# Helix and loop contacts on a Chryseobacterium FkbM domain protein

The binder covers a patch of helix, loop and neighbouring strands on the methyltransferase FkbM domain-containing protein from Chryseobacterium. It is an 87-residue minibinder that presents its third and fourth helices to this surface.

Target sequence: MKIDVEGYEAVVILGNKEIILKNRPVIFSEYDRQWISEEGSYTPDDLFNFFNDNKFEIYSRVHNKVIQKSDFPNVFQDNWIIKPINVELN

Starting binder: SPNYTDEEVTAIARVYVERAIKEYLETGSEDGIRENVIKLLDIVGPSKQAHKIVFDVAFSYKKEYPEIVFKLQIHINEELKAIRHAQ

Predicted starting complex, target first:
């Protein structure tokens, strides 16, 4: 049986952009396209684009890879490991 | 469970958010954040409107305590998911 877990990750992340950009943390986030759209504070694109445009990579646990913009339309429910894009300098 | 008005939820949330912030400032431990979040969510109940107010009240402290507010909102989110997962 699949249990739906409806989180507010987009609210937390996009409400705290300044701290995230300052601290550049590794973030473990659940992702659910339908729920983010239904909750309505932000769009799924708002969340993906924030990381993609600010030098983070998103590793998708469902797709077992770092996802690119071309992959994102096919990402629906997932668990993301989000890391600053950095050579070993950080 | 009582149905609190939005104003009542706001007032309750301020009490617990301020306690969470104070305990973190005093101890450096997120245990007090977690404990106050659990109590707050139990009191305000399951409505989506109440939860949005809780996030908004936490955000209202961001200018003074940006790092603590971020931690606080992470804890709010994690405890909400735990409640829903247990159902």

On the target, the helical part of the patch includes Val11, Val12, Gly15, Asn16, Glu18 and Ile19. Beside it lies a loop carrying Glu6, Gly7 and Tyr8, with the acidic Glu9 and Glu30 nearby.

All structures and outcomes here are computed, with each design judged at its predicted interface, and none is measured. Each mutant is compared with the parent, meaning the best design up to that point.

## Around target Tyr8, Val12 and Gly15

The first mutant has isoleucine in place of Leu80, a binder residue on helix 4 that rests against target Tyr8. If the binder undergoes this change, its complex with the target is predicted to form about as readily. Isoleucine keeps the tyrosine contact, so either aliphatic shape seems adequate here. The parent stays as it is.

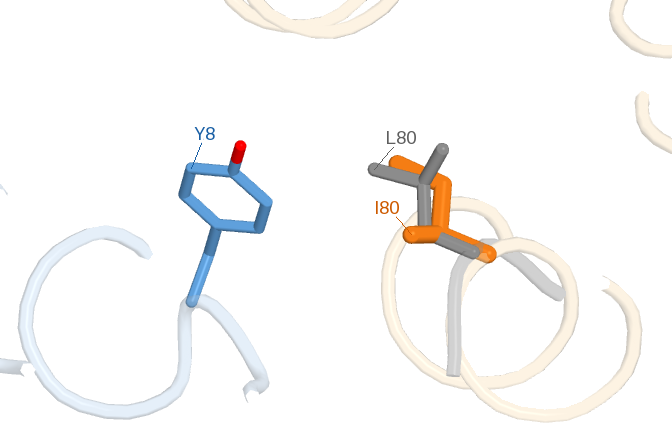
Isoleucine in place of binder Leu80 beside target Tyr8, with the old side chain gray, the new one orange and target residues blue. Throughout, dashed lines are the polar contacts of just the one model drawn; the text follows the consensus of the predictions, so the two can differ.

Next is tyrosine in place of Phe55, whose ring extends from binder helix 3 onto target Tyr8, Val11 and Val12. This change hurts predicted binding badly, and the parent keeps phenylalanine. The mutant cannot be placed reliably on the target, so its contacts are unknown. A plausible cause is the added hydroxyl, which needs both room and a hydrogen-bond partner in a largely nonpolar spot.

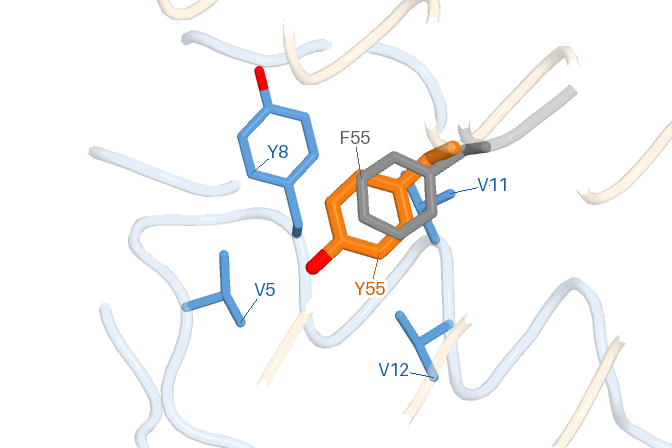
Tyrosine in place of binder Phe55, with target Val5, Tyr8, Val11 and Val12.

One turn along helix 3, a mutant puts leucine in place of Phe59, which lies over target Gly15. In this variant, the binder's modelled hold on the target is stronger, and it becomes the parent. Leucine still covers Gly15, while binder Lys81 loses its contact with target Val5. Glycine leaves the helix backbone exposed, and leucine may fit against it more comfortably than a broad ring, though the contacts alone do not explain the gain.

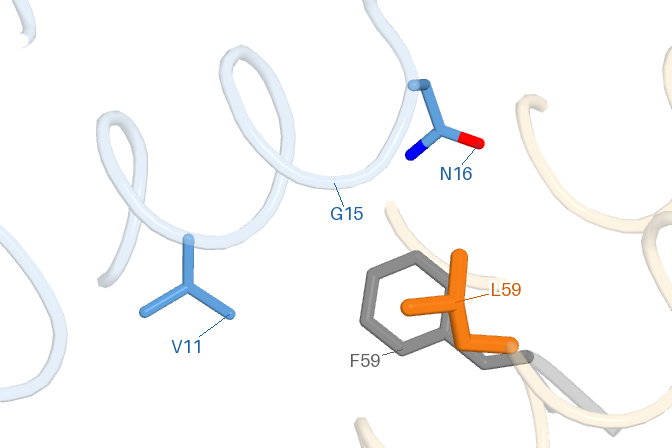
Leucine in place of binder Phe59, with target Val11, Gly15 and Asn16.

## The target helix and the interface rim

Two changes come together on binder helix 4: isoleucine in place of Phe70 and valine in place of Gln73. Phe70 spans target Val12, Asn16, Ile19 and Ile20, while Gln73 touches Val12 and hydrogen-bonds to Asn16. The short version for this pair: likely much worse binding, and neither is kept. No dependable arrangement of the complex emerges. Both replacements are smaller and beta-branched, and valine cannot make the hydrogen bond, but the blame cannot be divided between them.

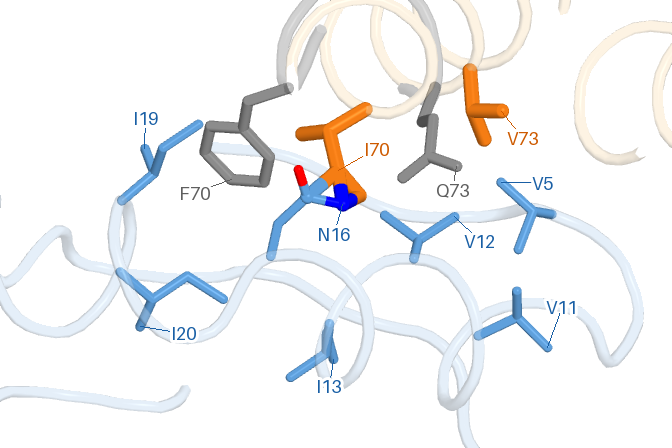
Isoleucine in place of binder Phe70 and valine in place of Gln73, with target residues including Val12, Asn16, Ile19 and Ile20.

At the rim, arginine goes in place of Lys52, a binder helix 3 residue that only grazes target Glu39 and Ser41. Should this change be made, recognition of the target is expected to deteriorate sharply, so lysine stays. Arginine does form a salt bridge with Glu39 and a hydrogen bond to Ser41. These contacts leave the loss unexplained, and they show that added polar links need not improve an interface.

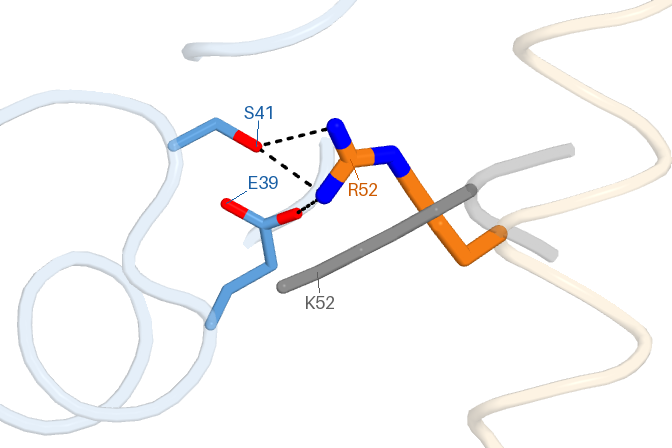
Arginine in place of binder Lys52, with target Glu39 and Ser41.

## The Tyr8 loop and the helix beyond it

Binder Asn77, on helix 4, hydrogen-bonds to the backbone of target Tyr8 and touches Tyr8 and Val12. Once leucine is put in place of Asn77, the binder is predicted to grip far more loosely than the parent, and the change is dropped. Leucine meets Tyr8 and Glu9 but cannot make the backbone bond. Binder Glu67 and Arg84 gain salt bridges to target Lys22 and Glu30, yet Phe55 leaves target Val11, and Lys81 loses Gly7 and its bridge to Glu30. Such scattered effects suggest that leucine shifts how the binder sits.

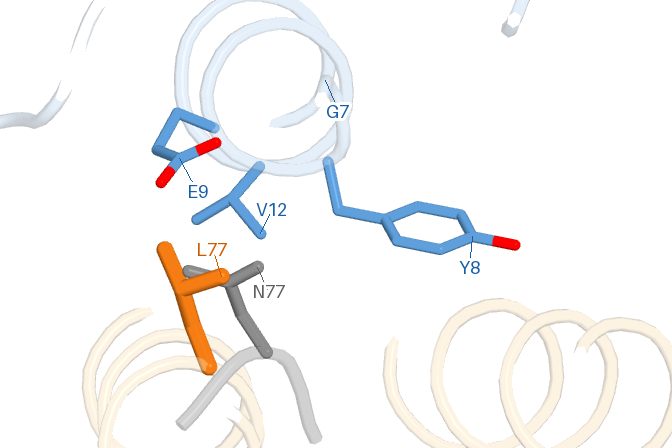
Leucine in place of binder Asn77, with target Gly7, Tyr8, Glu9 and Val12.

Another mutant has histidine in place of Lys62, which reaches from binder helix 3 to hydrogen-bond with the target's Gly15 backbone and pair with Glu18. With this change, the complex is computed to form far less readily, and lysine remains. The mutant's position on the target is uncertain. Histidine is shorter and mostly uncharged at neutral pH, so it probably cannot serve both partners.

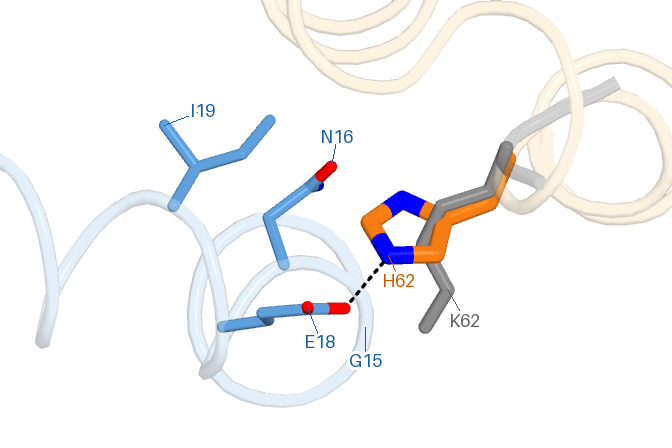
Histidine in place of binder Lys62, with target Gly15, Asn16, Glu18 and Ile19.

Now consider glutamine in place of Asn77, the binder residue that touches target Val12 and bonds to the Tyr8 backbone. It greatly harms modelled binding and is not adopted. The longer amide lies against target Ile3 and Val5 instead, and binder Lys81 loses Gly7 along with its salt bridges to Glu9 and Glu30. Keeping the amide is evidently insufficient, perhaps because there is little room for the extra length.

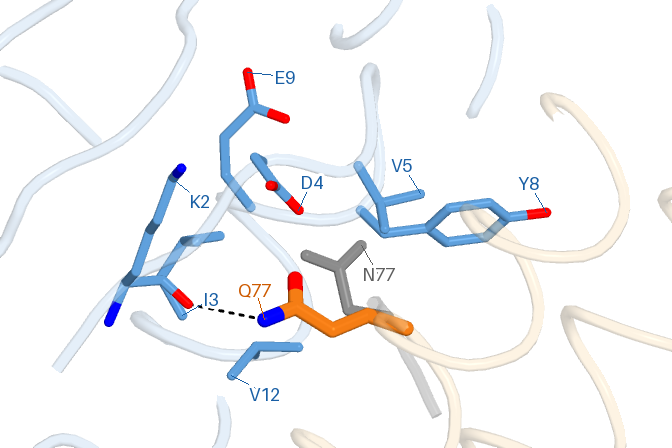
Glutamine in place of binder Asn77, with target residues including Ile3, Val5, Tyr8, Glu9 and Val12.

The next mutant combines phenylalanine in place of Leu59, over target Gly15, with glutamate in place of Phe70, over target Val12, Asn16, Ile19 and Ile20. In this variant, the predicted hold is far weaker, and the parent is unchanged. The model settles on no trustworthy complex. The change at 59 undoes an earlier gain, and glutamate brings charge to a mostly hydrophobic patch, so both may contribute.

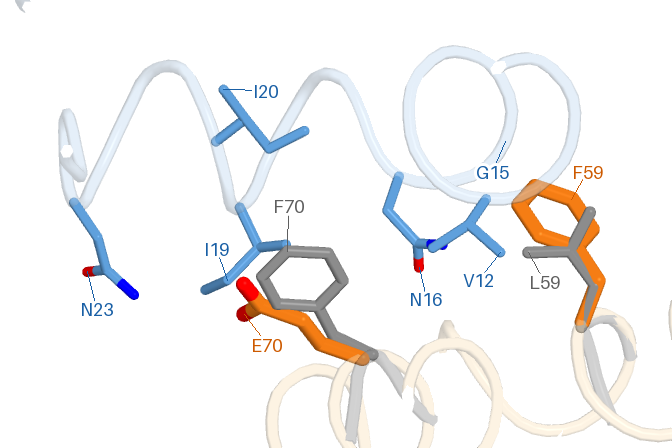
Glutamate in place of binder Phe70 and phenylalanine in place of Leu59, laid onto the earlier design's pose, with target residues including Val12, Gly15, Asn16 and Ile19.

## Along binder helix 4

Glutamine goes in place of Glu78, a binder residue with no persistent target contact in the parent. In short, binding is likely better, and this mutant becomes the parent. Glutamine makes no lasting contact at this stage either. Glu78 lies near target Glu9 in the starting design, however, so removing its charge may ease repulsion from this acidic region.

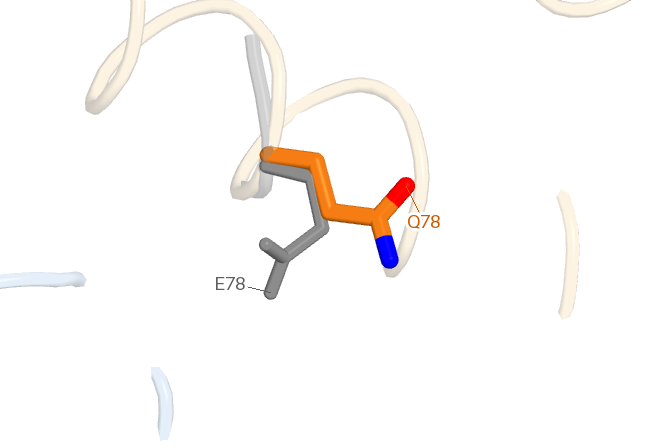
Glutamine in place of binder Glu78, with no target residue close enough to be drawn.

A single change puts leucine in place of Phe70, the binder ring covering target Val12, Asn16, Ile19 and Ile20. Should it be made, predicted recognition deteriorates, so the parent keeps the ring. Leucine retains Asn16 and Ile19 but loses Val12 and Ile20, and probably leaves part of the patch unfilled.

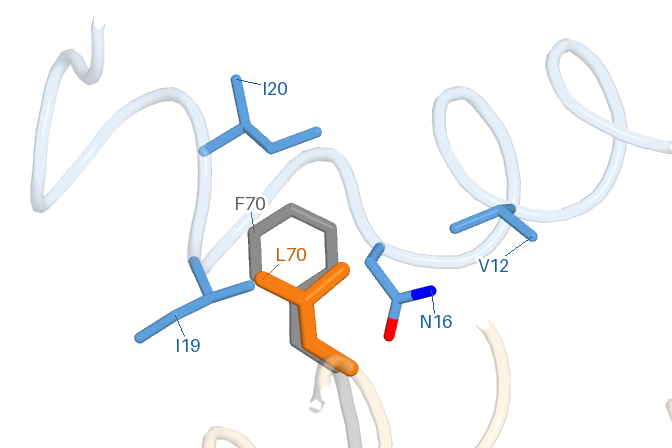
Leucine in place of binder Phe70, with target Val12, Asn16, Ile19 and Ile20.

Leucine in place of Phe70 is then paired with alanine in place of Asn77. In the parent, Phe70 covers that same patch, and Asn77 touches target Tyr8 and bonds to its backbone. Once both changes are made, the binder is expected to grip more tightly than the parent, and both are carried forward.

Leu70 now reaches target Ile3 as well as Asn16 and Ile19, while Ala77 rests on Tyr8 without the hydrogen bond. Binder Pro66, Ile74 and Lys81 gain contacts with target Ile19, Ile3 and Glu6, respectively. Lys81 gives up Gly7 and its bridge to Glu9, and binder Arg84 loses its bond to the Glu6 backbone. Since Leu70 alone is unfavourable, alanine makes the difference in this setting, possibly by letting helix 4 reseat. Alanine alone is untested.

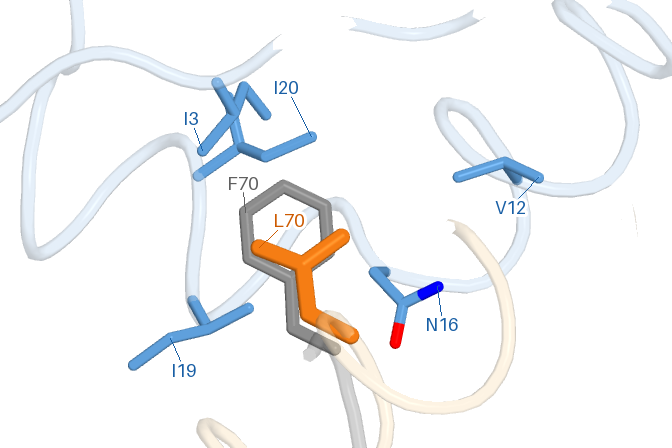
Leucine in place of binder Phe70 in the double mutant, with target Ile3, Val12, Asn16, Ile19 and Ile20.

## Hydrophobic positions on helices 3 and 4

Phenylalanine in place of Leu59 is combined with isoleucine in place of Leu80. These binder leucines touch target Gly15 and Tyr8, respectively. If the binder undergoes both changes, the complex is predicted to form much less readily, and neither is retained. Both contacts survive, but binder Gln73 loses target Val12. The earlier single changes make Phe59 the likelier cause, although neither is isolated in this parent.

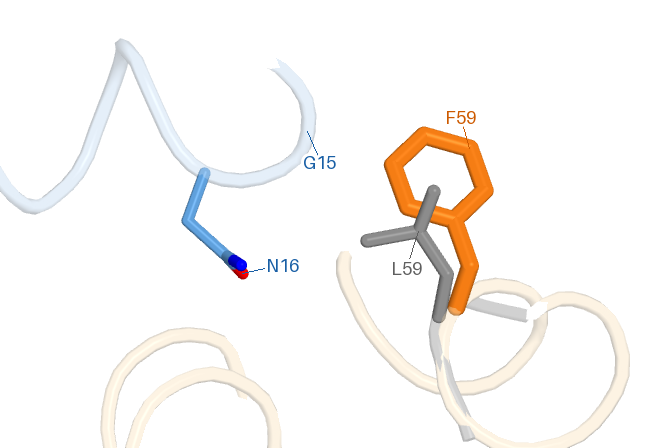
Phenylalanine in place of binder Leu59 in the double mutant, with target Gly15 and Asn16.

Next comes proline in place of Phe55, the binder ring now lying against target Tyr8 and Val11. It severely hurts computed binding and is discarded. Proline only brushes Val11, and new contacts from binder Lys52 to target Glu39 and from Arg84 to Trp35 do not compensate. Losing the ring probably strips away hydrophobic cover, and proline may also distort helix 3.

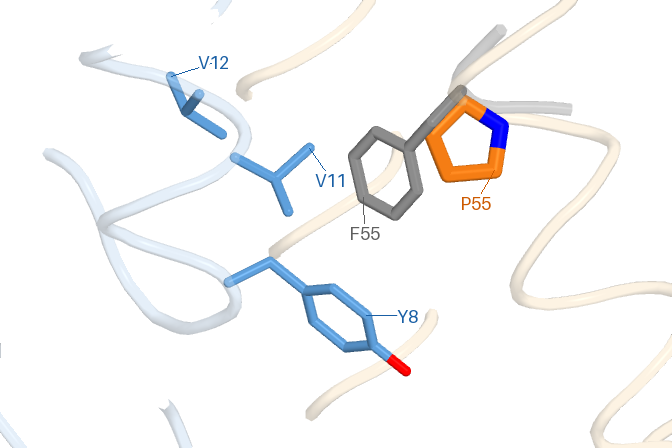
Proline in place of binder Phe55, with target Tyr8, Val11 and Val12.

## Facing target Tyr8 and Ile19

Another mutant has aspartate in place of Ala77, the binder methyl group against target Tyr8. In this variant, the modelled hold is much weaker, so alanine stays. Aspartate touches target Val5 and Glu6 and hydrogen-bonds to the backbone of Glu6 and Tyr8. Despite further gains elsewhere, binder Pro66 leaves target Ile19 and Lys81 loses Glu30 entirely. Placing a carboxylate against this acidic region probably costs more than the new bonds return.

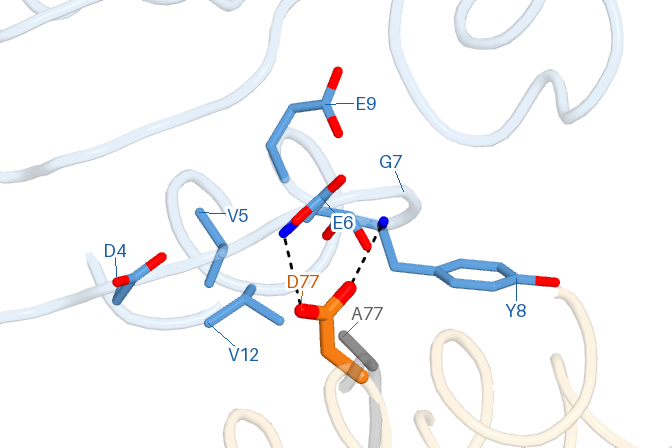
Aspartate in place of binder Ala77, with target residues including Val5, Glu6, Tyr8 and Glu9.

Phenylalanine goes in place of Leu70, the binder residue touching target Ile3, Asn16 and Ile19. The short version: likely far worse binding, and leucine stays. The ring recovers Val12 and Ile20 and reaches target Met1, but loses Ile3. Binder Pro66 also leaves Ile19, and Lys81 no longer lies against Glu30. The larger ring seems to obstruct the seating that Ala77 allows, even though it is preferred over leucine alongside Asn77.

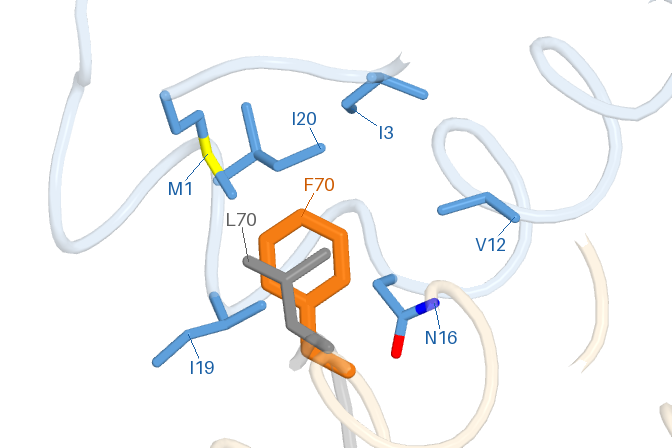
Phenylalanine in place of binder Leu70, with target Met1, Ile3, Val12, Asn16, Ile19 and Ile20.

## The complete interface

The best design carries Leu59, Leu70, Ala77 and Gln78. It is predicted to bind far better than the starting binder, with a confidently modelled interface.

Final binder: SPNYTDEEVTAIARVYVERAIKEYLETGSEDGIRENVIKLLDIVGPSKQAHKIVFDVALSYKKEYPEIVLKLQIHIAQELKAIRHAQ

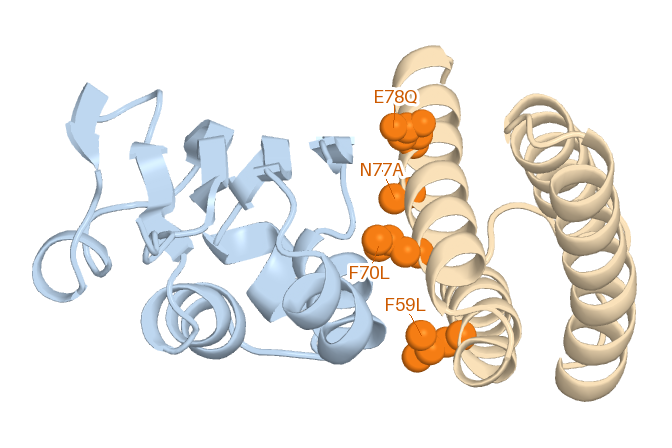
The whole final complex, with the target pale blue, the binder pale orange and side chains that differ from the start as orange spheres.

The predictions favour a hydrophobic centre of well-matched side chains. Binder Phe55 covers target Tyr8 and Val11, Leu59 lies over Gly15, and an aliphatic residue at 80 flanks Tyr8. Positions 70 and 77 are best chosen together: leucine with alanine is the preferred pairing, accompanied by binder Pro66 and Ile74 contacting target Ile19 and Ile3.

Around this centre, the models favour a long, positive side chain at binder position 62 for target Glu18, and a neutral amide at 78, which in the final complex bonds to the target's Asp4 backbone. Binder Gln73 bonds to target Asn16 and Lys81 pairs with Glu30, though neither is tested alone.

The predictions argue against tyrosine or proline at binder position 55, a ring at 59, histidine at 62, arginine at 52, and leucine or glutamine at 77. They also disfavour negative charge at 77 and 78, where helix 4 faces the target's acidic loop.